A helical minibinder for a nucleotidyltransferase domain

A phenylalanine on one of the target's helices is the landmark of this site. Two more phenylalanines and a glutamate lie close by, with strand residues and another short stretch of helix alongside. The target is a nucleotidyltransferase domain-containing protein from Hyphomicrobiaceae, and the binder has 79 residues. Every structure and binding change described here is a computational prediction rather than an observation.

Target sequence: MQRADVMHLIKKLEPSIRALGASSVYLFGSTARDEASESSDVDILVDRAAPERLGFPEFFELEELLETALGVDIDLVTREALHPVLKAEIEQTAIRVL

Starting binder: SQAEFPEFLDYLEEKVEGGSDAQREVIRQFADAIRKYDYNVDALLDFANAMLREYRNDPDAADVVRLVLKFLKWVKQFQ

Predicted complex (target, then binder):
């Protein structure tokens, strides 16, 4: 799936994404580089609107919402769950969507 | 955190409301395992993978086990 298509679909979901407790959404990995195959998982980084928001129920619901809208599997992560080795690279190369 | 386990059990009960006996049995087995393994996430992950194999021919019950696995991975990420 092309990056522009992923960005368009996510932007349409902005009210639902914010209602679940997200403040920012980014693409990273092969989709952000526009190098994804049709079967590639879409790597999505999400920031919490506040430290206590986006707990496991909202996170699971957000994952389902995005997978349904995109029609592909996603890899959804919060900033605090990023592996330390990869964190700097991901934060430097991620493409902001929301 | 251990504080999320009671909340997750409530979440599961809501998800399987009106569901099959097998789905409710998964919740009961997980609740028993939490006590048996004293919230040990690695032991609970092993237990949940065994449940996934046990319920491999019951798609609705297997889906509940997958929610248990997602929760355990959620807890593990922040330890």
């Amino acid at each position: 799936m092309q990056r522009a298509d992923v960005m368009h679909l996510i932007k349409k979901l902005e009210p639902s994404i914010r209602a679940l407790g997200a403040s920012s959404v980014y693409l990273f990995g092969s989709t952000a580089r526009d190098e994804a195959s049709e079967s590639s998982d879409v790597d999505i980084l999400v920031d919490r609107a506040a430290p206590e928001r986006l707990g496991f129920p909202e996170f699971f619901e957000l994952e389902e919402l995005l997978e349904t809208a995109l029609g592909v599997d996603i890899d959804l992560v919060t900033r605090e769950a990023l592996h330390p080795v990869l964190k700097a690279e991901i934060e430097q190369t991620a493409i902001r969507v929301l | 955190s251990q504080a999320e386990f009671p909340e997750f059990l409530d979440y599961l009960e809501e998800k399987v409301e009106g569901g099959s006996d097998a789905q409710r049995e998964v919740i009961r087995q997980f609740a028993d395992a939490i006590r048996k393994y004293d919230y040990n996430v690695d032991a609970l992950l092993d237990f949940a993978n065994a449940m996934l194999r046990e319920y491999r021919n019951d798609p609705d019950a297997a889906d509940v086990v997958r929610l248990v696995l997602k929760f355990l991975k959620w807890v593990k990420q922040f330890q």

That phenylalanine is target F56. At the start, binder E4, E7, F8 and Y11 from helix 1 lie against it, as do F71 and W74 from helix 4. Binder K70 pairs with target E63, while binder Q77 and F78 rest on target A81 and E80, respectively. Each variant makes one replacement in the template, meaning the best design so far, and is judged against it.

1. F78->D leaves predicted binding to the target essentially unchanged. In the loop after the binder's helix 4, the phenylalanine rests on target E80, whereas the aspartate finds no lasting partner. The ring's contact seems to be worth little, and the starting design remains the template.

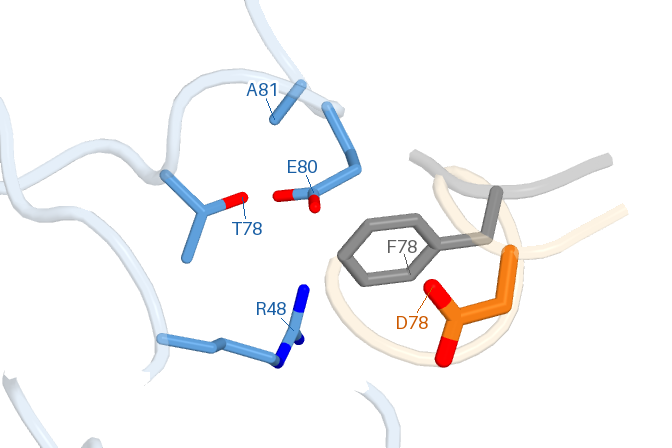
F78->D near target R48, T78, E80 and A81, with the old side chain in gray, the new one in orange and target residues in blue. The close-ups each come from a single predicted structure, whose polar contacts are dashed; some don't hold up in repeat predictions, and the text doesn't count them.

2. With F78->G, binding to the target rises, per the model. Glycine only grazes target E80 and A81, but its neighbor, binder Q79, now hydrogen-bonds through its backbone to target R48 and lies against target F59. Binder W74 also picks up target F60, while binder E4 leaves F56. Removing the side chain probably frees the end of the chain to settle onto the target. This variant becomes the template.

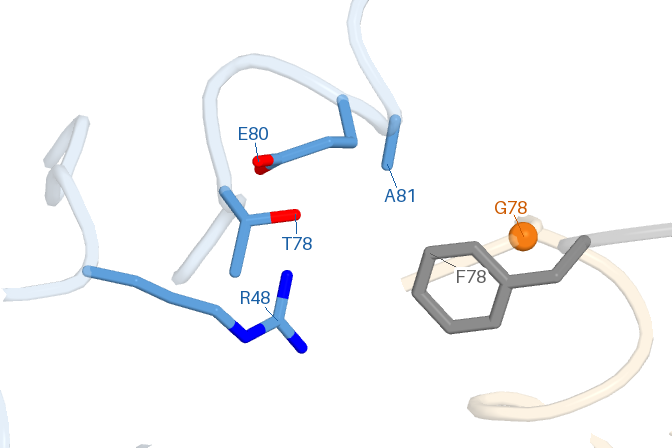
F78->G beside target R48, T78, E80 and A81.

3. The predicted outcome of G78->S is a large loss of binding. Serine makes no steady contact, and binder Q79 loses its hold on target R48, F59 and the L76 backbone, although binder E4 returns to F56. Even a small side chain appears to obstruct the arrangement that glycine allows.

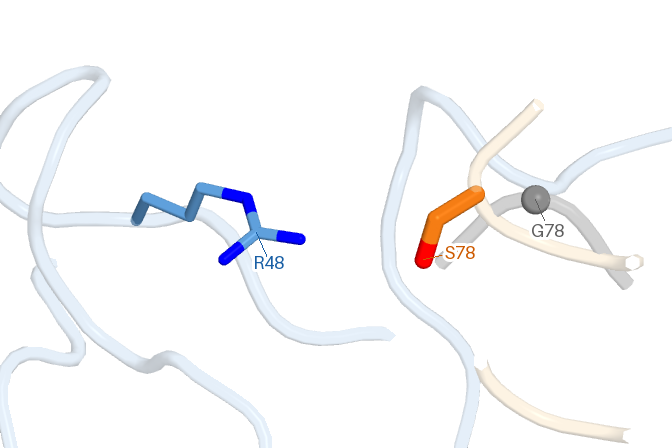
G78->S with target R48.

4. It would seem that W74->L leaves predicted affinity far lower. The tryptophan on binder helix 4 spreads across target G55, F56, F59 and F60, and with leucine the model cannot place the binder reliably. Leucine is hydrophobic too, but presumably too small to stand in for a broad, flat indole.

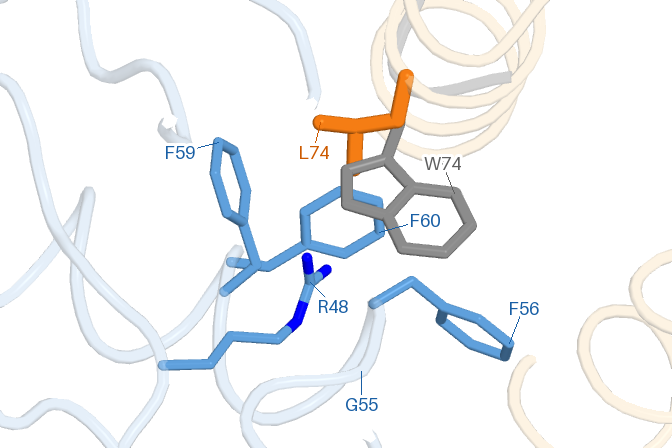
W74->L laid onto the earlier design's pose, with target R48, G55, F56, F59 and F60.

5. K36->E makes no real difference to computed binding. This position on binder helix 2 has no steady contact with the target as either lysine or glutamate, which likely explains why reversing its charge is tolerated. The template keeps lysine.

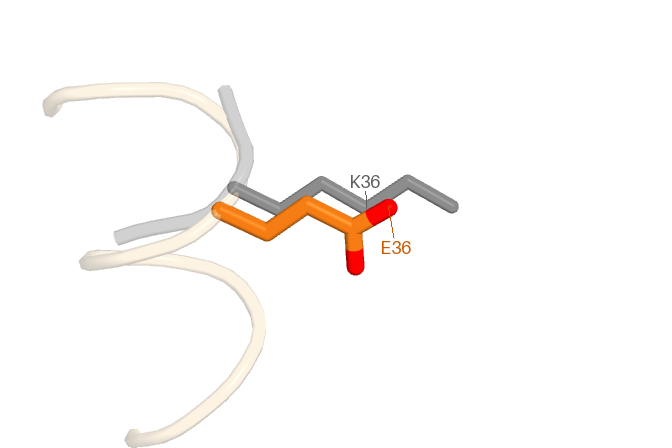
K36->E, with no target residue near enough to be drawn.

6. On trying W74->T, modelled binding drops sharply. The indole's cover of the target phenylalanines is removed, and no dependable pose emerges. Threonine is short, partly polar and less comfortable in a helix, so it probably has little to offer this aromatic surface.

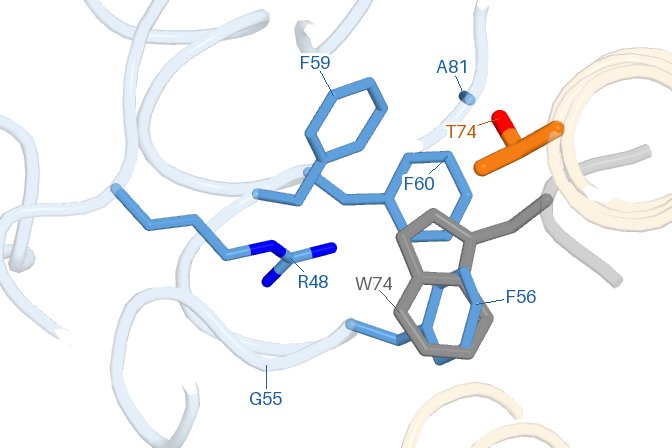
W74->T with target R48, G55, F56, F59, F60 and A81.

7. The outcome of A22->G is no real change in predicted binding. Neither residue engages the target from this spot on binder helix 2. Glycine generally makes a helix less stable, but no such cost is apparent here. Alanine stays.

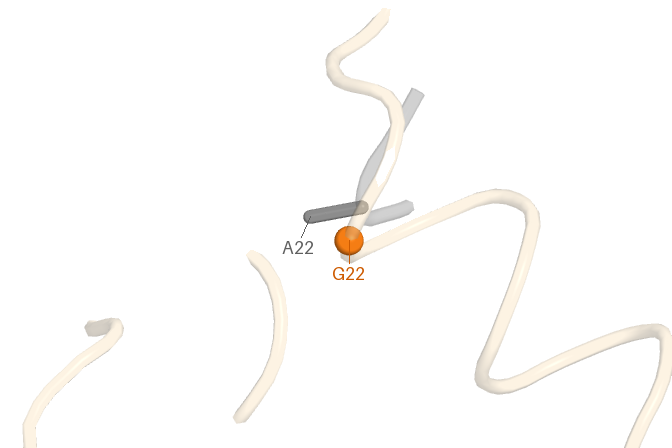
A22->G, with no target residue within the view.

8. Q79->K looks to leave predicted affinity much lower. The binder's terminal glutamine lies against target F59, V77 and A81. Its side chain hydrogen-bonds to target T78 and the backbones of L76 and T78, and its own backbone bonds to target R48 and T78. Lysine merely brushes R48, T78 and E80, and binder W74 loses target F60. An amide can both donate and accept hydrogen bonds, which suits an exposed strand edge. The lysine side chain can only donate, and its charge may be unwelcome near R48.

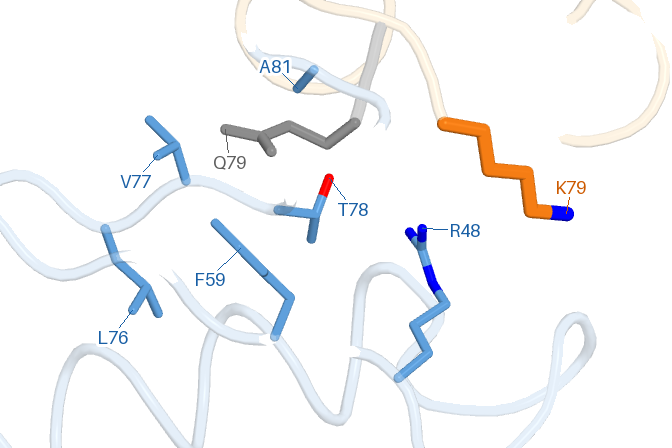
Q79->K among target R48, F59, L76, V77, T78 and A81.

9. W74->V greatly weakens predicted binding. As with leucine and threonine, the tryptophan's contacts from target G55 to F60 give way to a complex that the model cannot settle on. Valine is about the size of threonine but entirely nonpolar, so the hydroxyl was probably not the main problem. Missing surface area is the likelier cause.

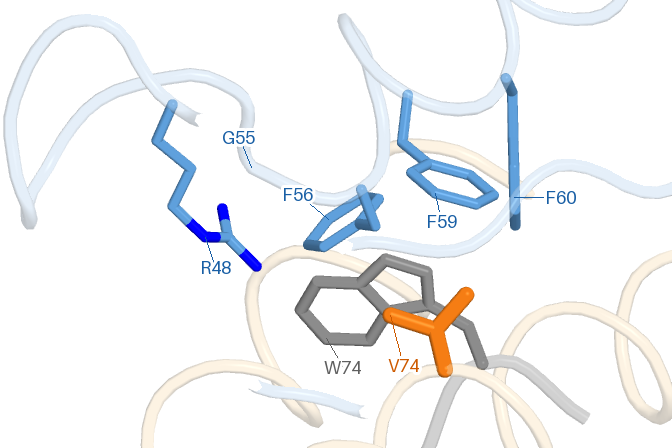
W74->V facing target R48, G55, F56, F59 and F60.

10. With W74->Y, binding falls steeply, per the model. Tyrosine still lies on target F56 and F59 and adds a hydrogen bond to the F56 backbone, but it gives up G55 and F60. Binder Q79 also comes away from target R48, F59 and L76. An aromatic ring alone is not enough, and the larger indole may help seat the binder's tail as well as cover the phenylalanines.

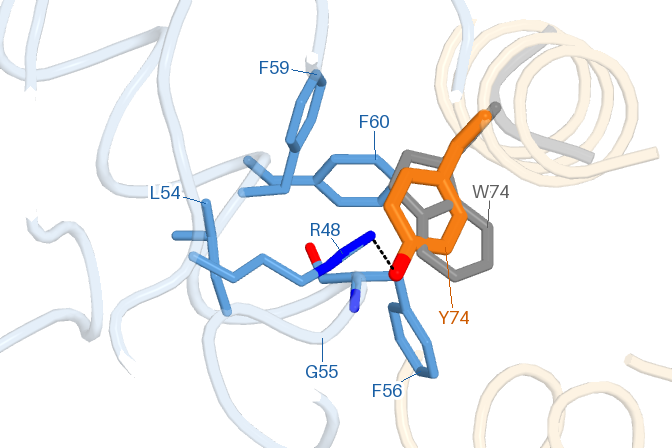
W74->Y with target R48, L54, G55, F56, F59 and F60.

11. The computed result of F8->V is about the same binding. Valine on binder helix 1 touches target F56 as the phenylalanine did, while the contacts around it reshuffle. Binder E7 moves from F56 to target P57, binder Y11 trades F56 for a hydrogen bond to target E61, and binder L67 reaches F56. Binder W74 loses target F60. The gains and losses apparently balance, and the template keeps F8.

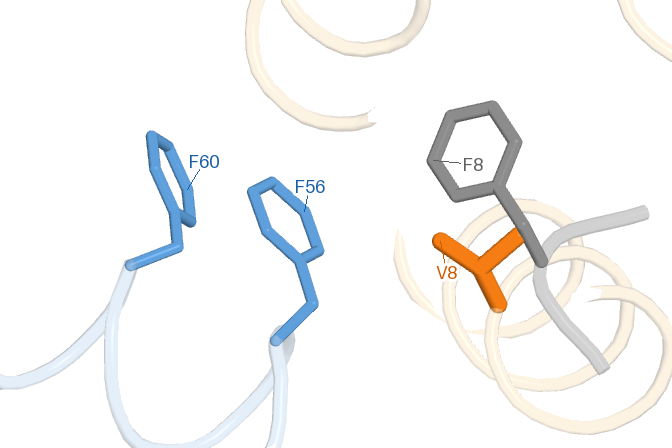
F8->V beside target F56 and F60.

12. K70->Y appears to leave predicted affinity far lower. The lysine on binder helix 4 does two jobs, laying its aliphatic stem on target F60 and forming a salt bridge with target E63. With tyrosine there is no trustworthy pose to inspect. The lost charge, the bulk of a rigid ring, or both could be responsible.

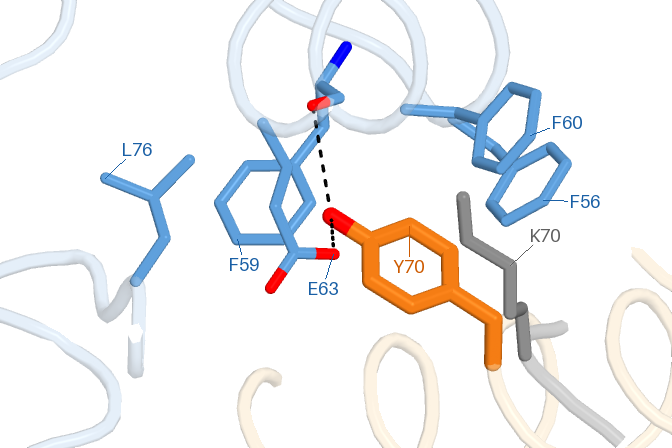
K70->Y near target F56, F59, F60, E63 and L76.

13. Y11->L severely weakens modelled binding. The tyrosine on binder helix 1 spans target F56, P57 and F60, whereas leucine reaches only F56. Binder L67 moves onto F56 and F60, but binder E7 loses F56, W74 loses F60, and Q79 drops its backbone bond to target T78. Aromatic rings pack well against proline and phenylalanine, and leucine seems too small to bridge them here.

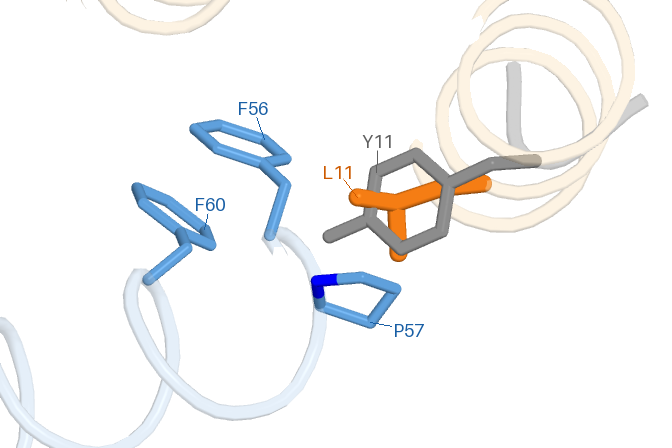
Y11->L against target F56, P57 and F60.

14. On trying Q77->R, predicted binding rises. The glutamine at the end of binder helix 4 hardly reaches target A81. Arginine instead forms a salt bridge with target D75 and lies along target V77. Its length and charge suit a strand offering an acid near a hydrophobic side chain, and this apparently outweighs the loss of binder Q79's backbone bond to target T78. The variant becomes the template.

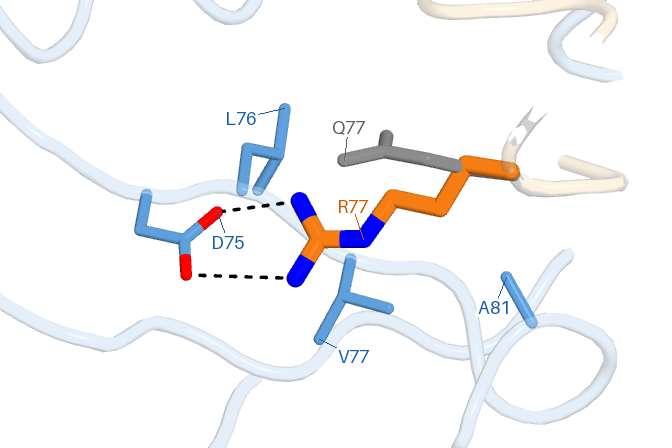
Q77->R with target D75, L76, V77 and A81.

15. The predicted outcome of F71->L is a loss of binding. On binder helix 4, leucine touches target F56 and F60 just as the phenylalanine does in the template, so the contacts alone do not explain the result. A smaller, nonaromatic side chain may simply fit the rings less snugly.

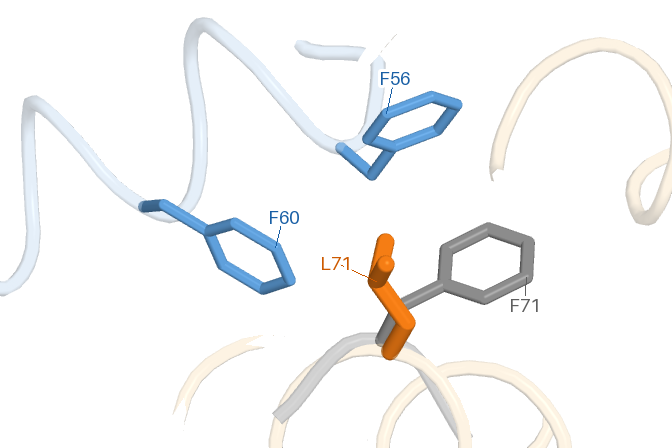
F71->L beside target F56 and F60.

16. It would seem that W74->N leaves computed affinity much lower. Asparagine abandons target G55 and the phenylalanines for a hydrogen bond to the target L76 backbone, and the binder shifts. Binder F8 now meets target F60, binder K70 pairs with target E67, and the backbones of binder G78 and target A81 bond. Meanwhile binder Q79 loses target R48, F59 and L76. The new contacts appear to be a poor exchange for the indole and the anchored tail.

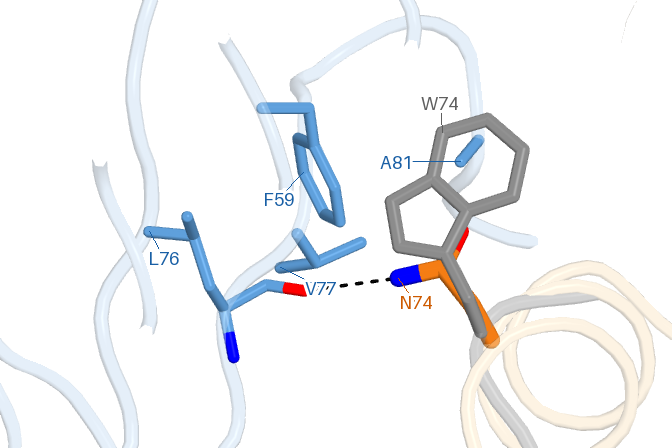
W74->N, with the old binder laid onto the new pose, near target F59, L76, V77 and A81.

17. F71->V strongly weakens predicted binding. Valine keeps the contact with target F60 but no longer reaches F56. The penalty grows from leucine to valine, which suggests that this position needs size and reach, though valine's poorer fit to a helix may contribute.

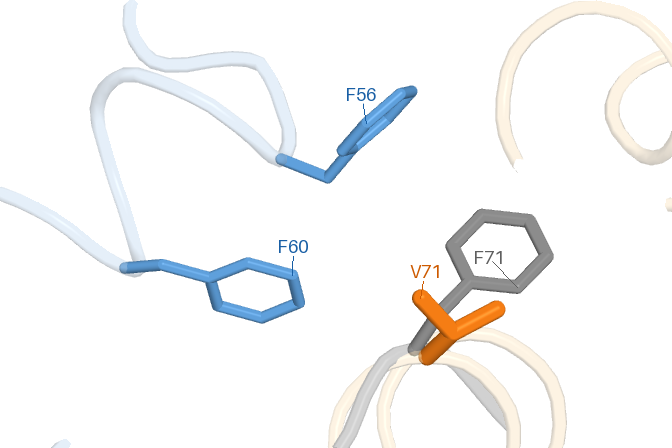
F71->V with target F56 and F60.

18. With G78->L, binding drops a long way, per the model. Leucine, like glycine, only skims target E80 and A81. Binder R77 gains a hydrogen bond to the target L76 backbone, but binder Q79 loses that bond along with target R48 and F59. Serine dislodged Q79 in the same way, so the difficulty seems to be having a side chain here at all.

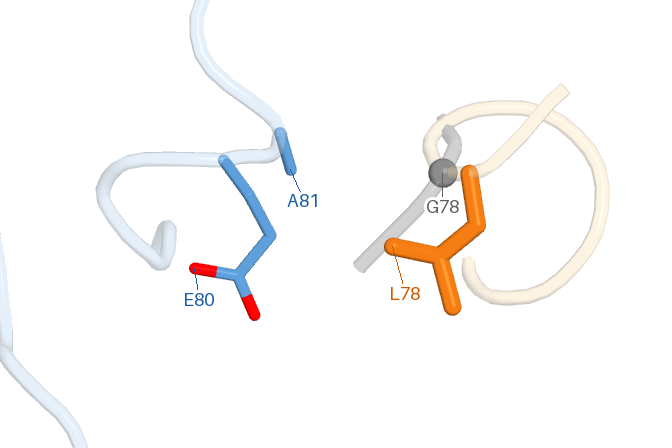
G78->L near target E80 and A81.

The best design is variant 14, which carries F78->G and Q77->R. It is predicted to bind far better than the starting design, and the model is confident of its interface.

Final binder: SQAEFPEFLDYLEEKVEGGSDAQREVIRQFADAIRKYDYNVDALLDFANAMLREYRNDPDAADVVRLVLKFLKWVKRGQ

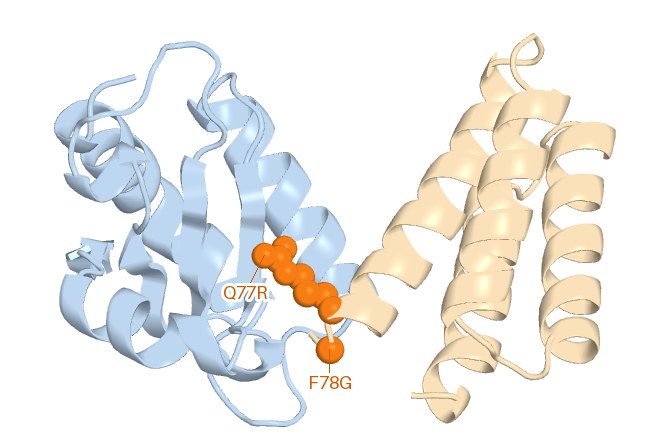
The whole final complex, with the target in pale blue, the binder in pale orange and the side chains that differ from the start as orange spheres.

For this target, the predictions favor large aromatic side chains over the patch formed by target F56, F59 and F60. Binder position 74 needs tryptophan, with even tyrosine falling well short. Position 11 favors tyrosine and position 71 phenylalanine, while position 8 accepts valine. At the rim, the model prefers long, positively charged side chains, binder K70 for target E63 and binder R77 for target D75, each also laying its stem on a hydrophobic neighbor.

At the tail, the predictions favor glycine at binder position 78 and glutamine at 79, which hydrogen-bonds along the target strand at L76 and T78 and reaches R48. They argue against smaller side chains at binder 11, 71 or 74, tyrosine at 70, a side chain at 78, and lysine at 79. The replacements tried on helix 2, away from the interface, make little predicted difference.